# A nanobody against a YbgC/FadM thioesterase

The surface this nanobody covers combines a helix bearing aromatic side chains, a valine-rich stretch of β-sheet, and a loop in which lysines flank a tryptophan. It belongs to a YbgC/FadM family acyl-CoA thioesterase from Actinomycetota. All structures and binding outcomes here are computed predictions, with no experimental measurement behind them.

Target sequence: MAPLRWTFRVRYHECDPQGIVFNAHYVTYFDMTVAEMMREAFPEGGYFGMIETHGVDFVVAELNVRFLASARYDDELELAAEITAVGTTSMQIKVTASRAGELLAEGALRYVWVDAKTWKKTPIPETVLAALEPFRGA

Starting nanobody: EVQLVESGGGLVQPGGSLRLSCVGSGRTDNVHSTGWYRQAPGQEPEFLARINTRGYILYADSVKGRFTISRDLAKSTVYLQMDYLKPEDTAVYYCNAGIRFVIELAWGQGTQVTVSS

Residues are numbered sequentially along each chain, without an antibody numbering scheme. Each variant is made from the running best and compared with it.

At the start, the binder's CDR2 loop lies against the helix at target Tyr47, Phe48, Ile51 and Glu52. CDR1 and CDR3 meet the sheet and target Trp119, while framework residues Tyr37 and Phe47 contact target Lys117.

## CDR3 near the sheet

What happens when CDR3 gains bulk at two places, with Gly98Leu/Phe101Trp? Predicted affinity falls, and the starting design remains the running best. Gly98 only grazes target Trp119 and Phe101 rests on target Val60, but the variant has no reliable placement. Crowding is plausible, though neither swap can be blamed individually.

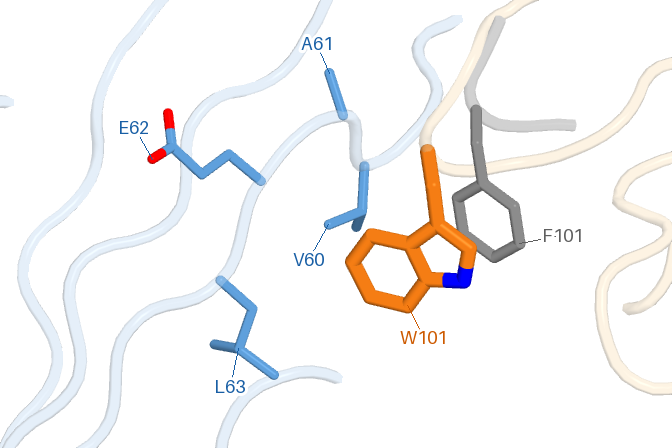
Phe101Trp near target Val60, Ala61, Glu62 and Leu63, with the old side chain gray, the new one orange and target residues blue. Here and below, any dashes link polar atoms that lie close in one sampled model; the text follows the consensus of the predictions, so the two can differ.

How does Ile99Leu, a move between isomers in CDR3, fare? It comes out behind in the prediction and is dropped. Ile99 has only a glancing contact with target Trp119, and the leucine variant cannot be placed with confidence, so the contacts leave the loss unexplained.

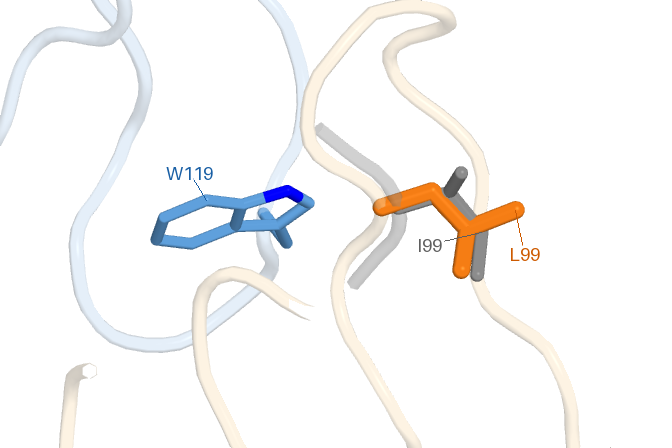
Ile99Leu beside target Trp119.

## CDR2 along the helix

What does Arg54Thr do in CDR2? It is expected to reduce affinity and is set aside. Arg54 lies against target Tyr47, whereas the threonine variant finds no dependable pose. A short side chain may be unable to cover that ring.

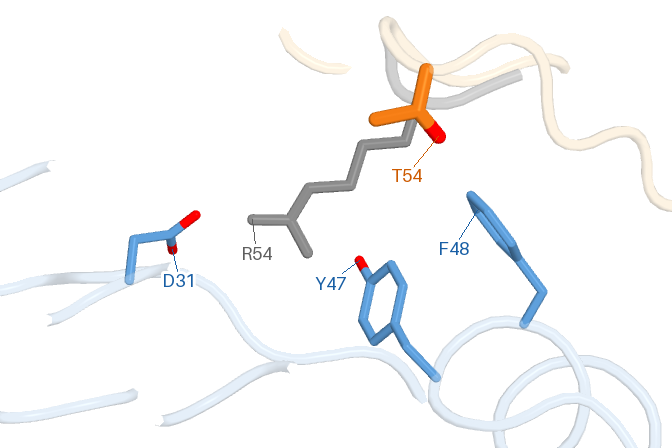
Arg54Thr with target Asp31, Tyr47 and Phe48.

And Tyr56Ala, two residues along the same loop? Predicted affinity rises, making this the running best. Tyr56 covers target Phe48, Ile51 and Glu52, while alanine reaches only Phe48. Elsewhere, binder Phe101 leaves target Val60 and binder Ile103 leaves target Val112, but binder Arg50 gains a hydrogen bond to the backbone of target Ala116. Removing the ring may let the nanobody settle more comfortably, even with less of the helix covered.

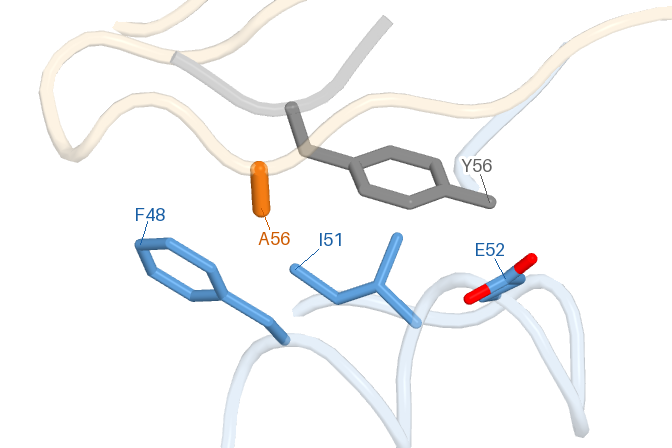
Tyr56Ala with target Phe48, Ile51 and Glu52.

## The sheet, the helix and the lysine loop

What follows when Arg100Val removes a charge from CDR3? The swap is computed to be favorable and joins Ala56 in the running best. Arginine has no lasting contact with the target, whereas valine nestles against target Val59. A compact nonpolar group probably suits this greasy patch better than a long, flexible, charged one.

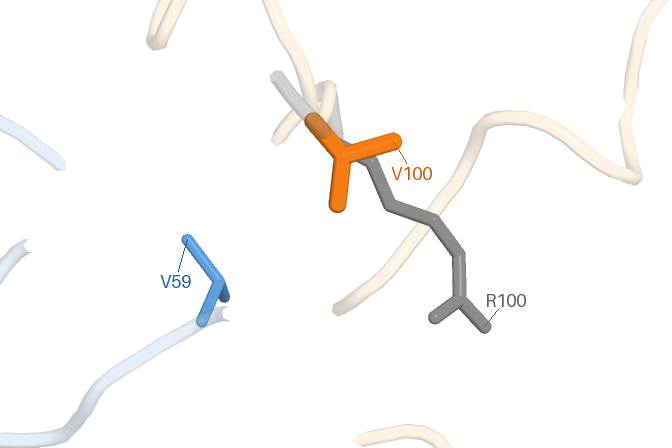
Arg100Val beside target Val59.

How does the interface take Leu58Lys in CDR2? Predicted affinity is far lower, so leucine stays. Leu58 sits against target Glu52, Ala116 and Lys117, and the lysine variant has no trustworthy pose. Although the glutamate might seem an inviting partner, lysine gives up a branched hydrophobic shape and could bring like charges together near target Lys117.

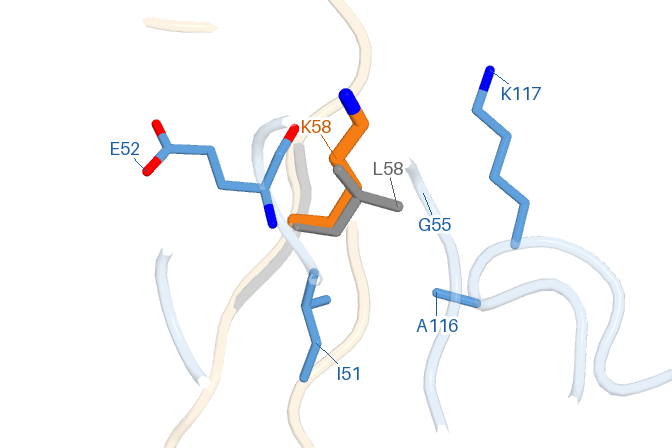
Leu58Lys, with the variant laid onto the earlier design's pose, near target Ile51, Glu52, Gly55, Ala116 and Lys117.

What about Arg54Tyr/Ile99Leu, which alters CDR2 and CDR3 together? The pair comes out ahead in the prediction, and both swaps enter the running best. In the preceding design, Arg54 forms a salt bridge with target Asp31 and leans on target Tyr47. Tyrosine gives up the bridge but lies against both Tyr47 and Phe48 of the target. Position 99 keeps a backbone hydrogen bond to target Trp119, and binder Arg50 now rests on that tryptophan too.

Aromatic packing is an appealing explanation, especially as Ile99Leu alone was computed to be unfavorable. That was on a different background, however, so the credit belongs to the pair.

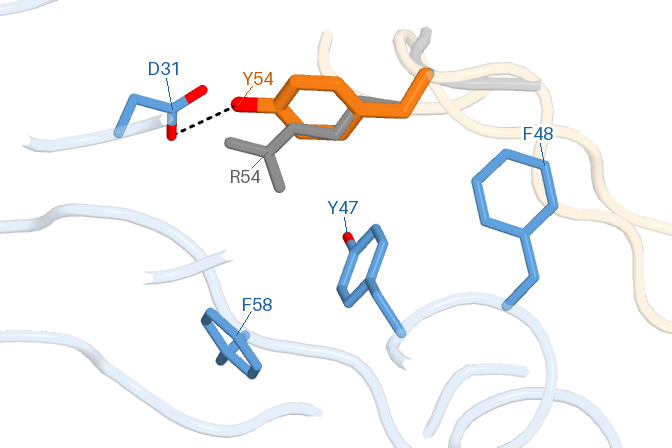
Arg54Tyr with target Asp31, Tyr47, Phe48 and Phe58.

## Around the target's Trp119

Does removing a CDR3 side chain with Glu104Gly matter? Predicted affinity is essentially unchanged, and the running best keeps its glutamate. Both residues merely brush target Trp119, suggesting that the acidic side chain contributes little.

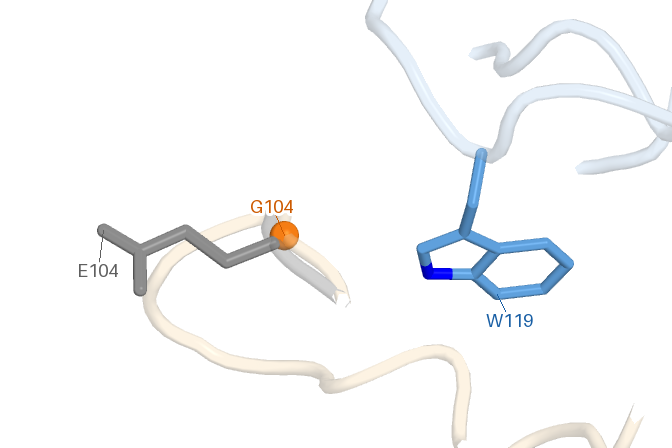
Glu104Gly near target Trp119.

What if the swap is Glu104Val instead? Predicted affinity falls sharply, and the variant is discarded. The faint contact with target Trp119 disappears and the binder shifts its pose. Since glycine is tolerated, the lost charge is an unlikely cause. Valine branches next to the backbone and may disfavor the shape this loop needs.

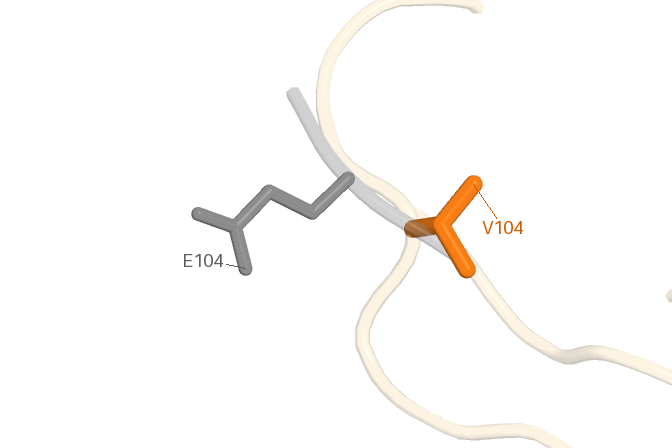
Glu104Val, with the old binder laid onto the new pose and no target residue close enough to be drawn.

How does Ser33Leu play out in CDR1? It is computed to be strongly unfavorable, so serine remains. Either residue touches target Trp119, but the neighbors rearrange. Binder Arg50 loses its hold on that ring and its hydrogen bond to the backbone of target Lys117, and now packs against target Ala116, which binder Leu58 leaves. The larger side chain appears to disturb a closely fitted cluster.

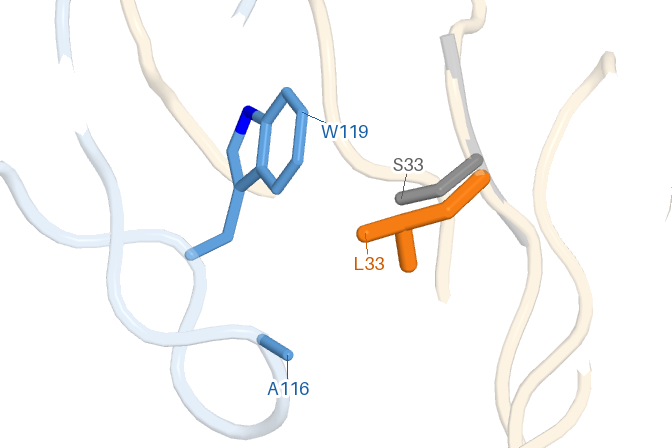
Ser33Leu with target Ala116 and Trp119.

What does Gly98Val do near the beginning of CDR3? It lands far behind in the prediction and is not kept. Glycine skims target Trp119, while the valine variant yields no convincing pose. Together with the earlier variant containing Leu98, this suggests either little room for a side chain or a backbone shape that favors glycine.

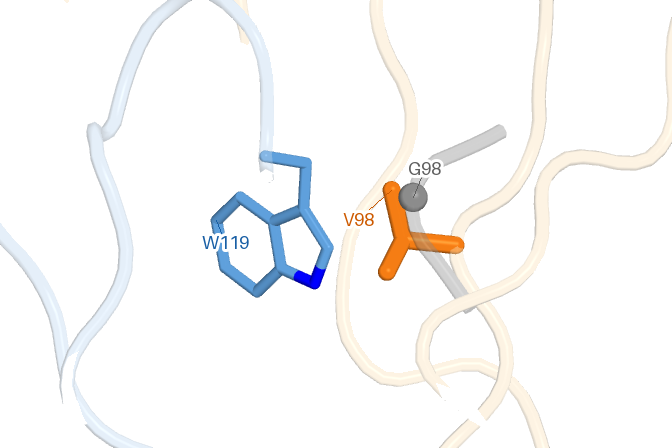
Gly98Val beside target Trp119.

## CDR3 between the sheet and the loop

Can the target tell the difference when Ile103Leu moves a branch in CDR3? Predicted affinity holds about level, and isoleucine is retained. Ile103 fits among target Val114, Trp119, Lys120 and Lys121, while leucine keeps only Val114 and Lys121. A hydrophobic side chain of the same size seems to serve despite the different fit.

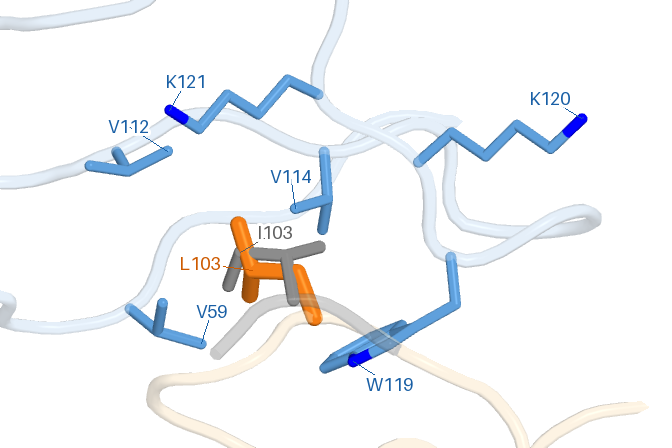
Ile103Leu among target Val59, Val112, Val114, Trp119, Lys120 and Lys121.

And with Ile103Val, one carbon smaller? Predicted affinity is lower, leaving the running best as it is. Valine touches the same target residues as isoleucine, but presumably fills the space less completely. Set beside the leucine result, this suggests that volume matters more here than the range of neighbors touched.

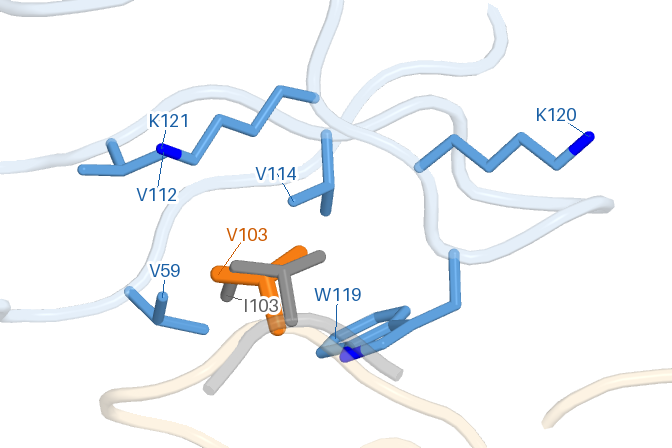
Ile103Val among target Val59, Val112, Val114, Trp119, Lys120 and Lys121.

What comes of Glu104Gly/Leu105Gln, farther along CDR3? The prediction is about even, and neither swap is carried forward. Position 104 still only grazes target Trp119. Glutamine preserves leucine's contact with that ring and adds a hydrogen bond to the backbone of target Thr118, while binder Arg50 loses its bond to the backbone of target Lys117. The gain and loss may offset each other.

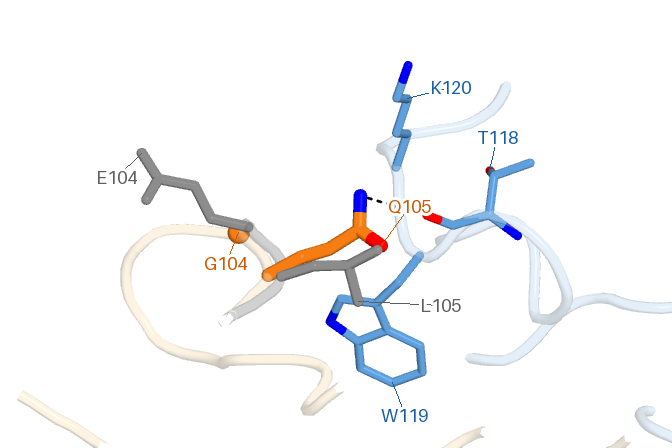
Leu105Gln and Glu104Gly with target Thr118, Trp119 and Lys120.

How does the binder respond to Arg50Asn/Ile103Gly, in CDR2 and CDR3? The pair is expected to reduce affinity greatly and is dropped. Arg50 bonds to the backbone of target Ala116 and Lys117 and rests on target Trp119, whereas asparagine scarcely reaches Ala116. Gly103 replaces isoleucine's packing with a hydrogen bond between its backbone and that of target Trp119.

Binder Val102 picks up target Val114, but binder Ser33, Leu58 and Val100 lose their respective contacts with target Trp119, Ala116 and Val59. Both swaps plausibly hurt, though their shares cannot be separated.

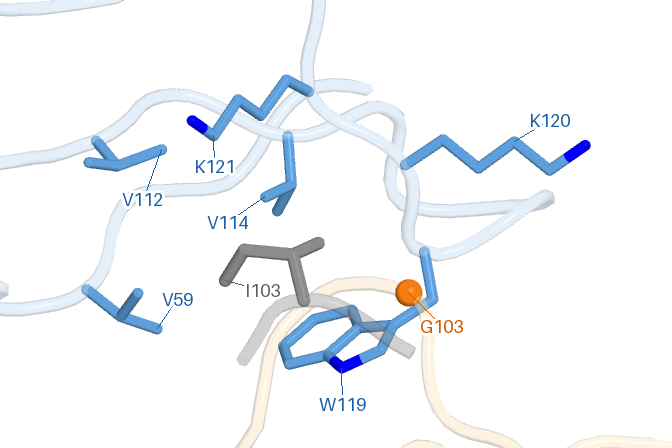
Ile103Gly among target Val59, Val112, Val114, Trp119, Lys120 and Lys121.

## The target's Asp57 and the neighboring helix

What results from His32Ile/Ile103Leu, in CDR1 and CDR3? Predicted affinity falls, and the running best stands. Isoleucine keeps His32's packing on target Val59 and Trp119 but cannot make its hydrogen bond to target Asp57. Leu103 again holds only target Val114 and Lys121, and binder Val100 slips off target Val59. Because Ile103Leu alone is about neutral, losing the histidine is the likelier cause.

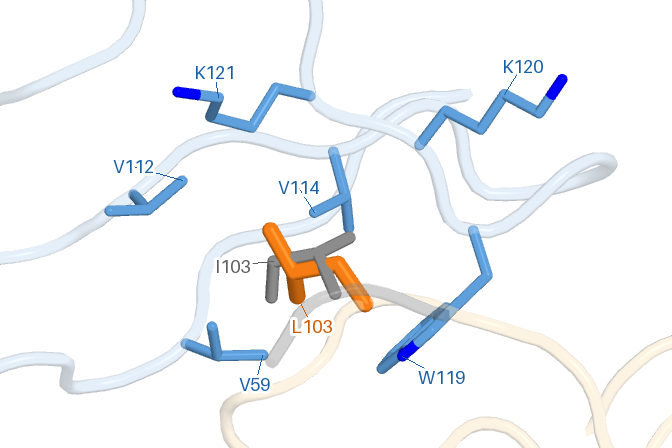
Ile103Leu, one swap of the pair, among target Val59, Val112, Val114, Trp119, Lys120 and Lys121.

What does Asn52Pro bring to CDR2? Predicted affinity is much lower, so asparagine stays. Asn52 hydrogen-bonds to target Tyr47 and Asp57, and the proline variant cannot be positioned reliably. Proline has no polar side chain and restricts the backbone, either of which could account for the result.

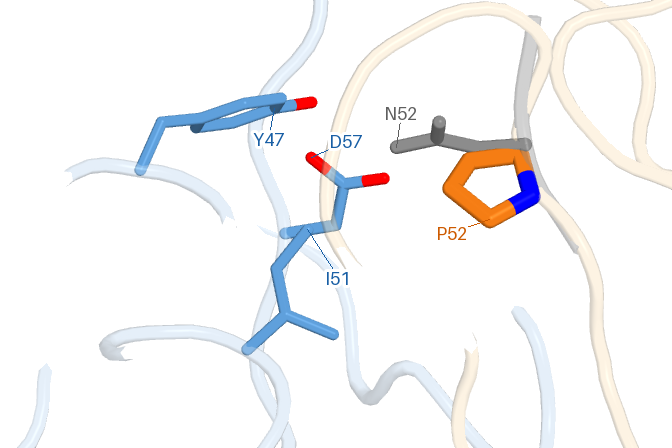
Asn52Pro, with the variant laid onto the earlier design's pose, near target Tyr47, Ile51 and Asp57.

How does Ala56Lys fare in the same loop? It is computed to be unfavorable and is not adopted. Lysine extends beyond alanine's contact with target Phe48 to cover target Ile51 and form a salt bridge with target Glu52. Binder Leu58 gains target Ile51, and binder Ile103 trades target Lys120 for Val112. However, binder Arg50 loses its bond to target Ala116 and its contact with target Trp119.

The design with Tyr56 also lacked that bond, so a large residue here may hold the binder slightly off the target loop.

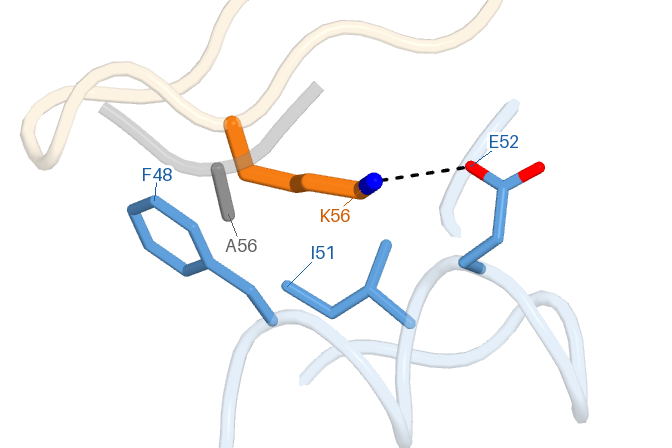
Ala56Lys with target Phe48, Ile51 and Glu52.

## The complete interface

The overall best design carries Arg54Tyr/Tyr56Ala/Ile99Leu/Arg100Val. It comes out far ahead of the start in the prediction, although its modelled interface is only moderately confident.

Final nanobody: EVQLVESGGGLVQPGGSLRLSCVGSGRTDNVHSTGWYRQAPGQEPEFLARINTYGAILYADSVKGRFTISRDLAKSTVYLQMDYLKPEDTAVYYCNAGLVFVIELAWGQGTQVTVSS

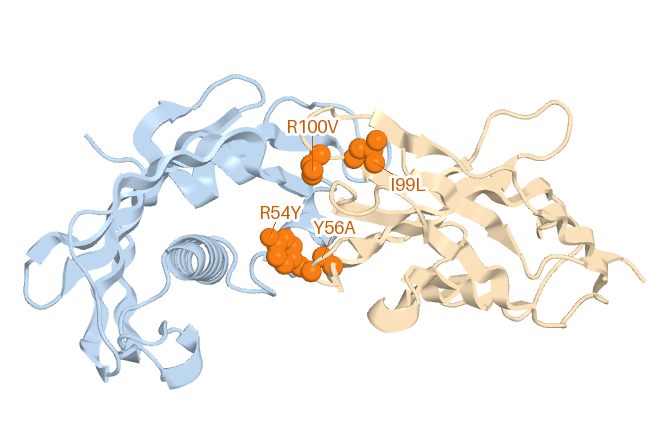
The whole final complex, with the target pale blue, the binder pale orange and side chains that differ from the start as orange spheres.

The predictions favor a close fit around target Trp119 and its loop. Binder Arg50 reaches the loop's backbone, while Tyr37, Phe47 and a hydrophobic Leu58 flank target Lys117. The tryptophan is best approached with small residues at binder positions 33 and 98, an isoleucine or leucine at 103, and leucine or glutamine at 105.

On the sheet, they favor a compact nonpolar Val100 against target Val59, with binder His32 and Asn52 supplying hydrogen bonds to target Asp57. Along the helix, they favor a small residue at binder position 56 and an aromatic Tyr54, the latter supported only in combination with Leu99.

The predictions argue against bulk at binder positions 33, 56 and 98, lysine at 58, valine at 104, proline at 52, threonine at 54 and a smaller side chain at 103. A new salt bridge or hydrogen bond may bring no predicted benefit if it loosens the binder's hold on the target loop.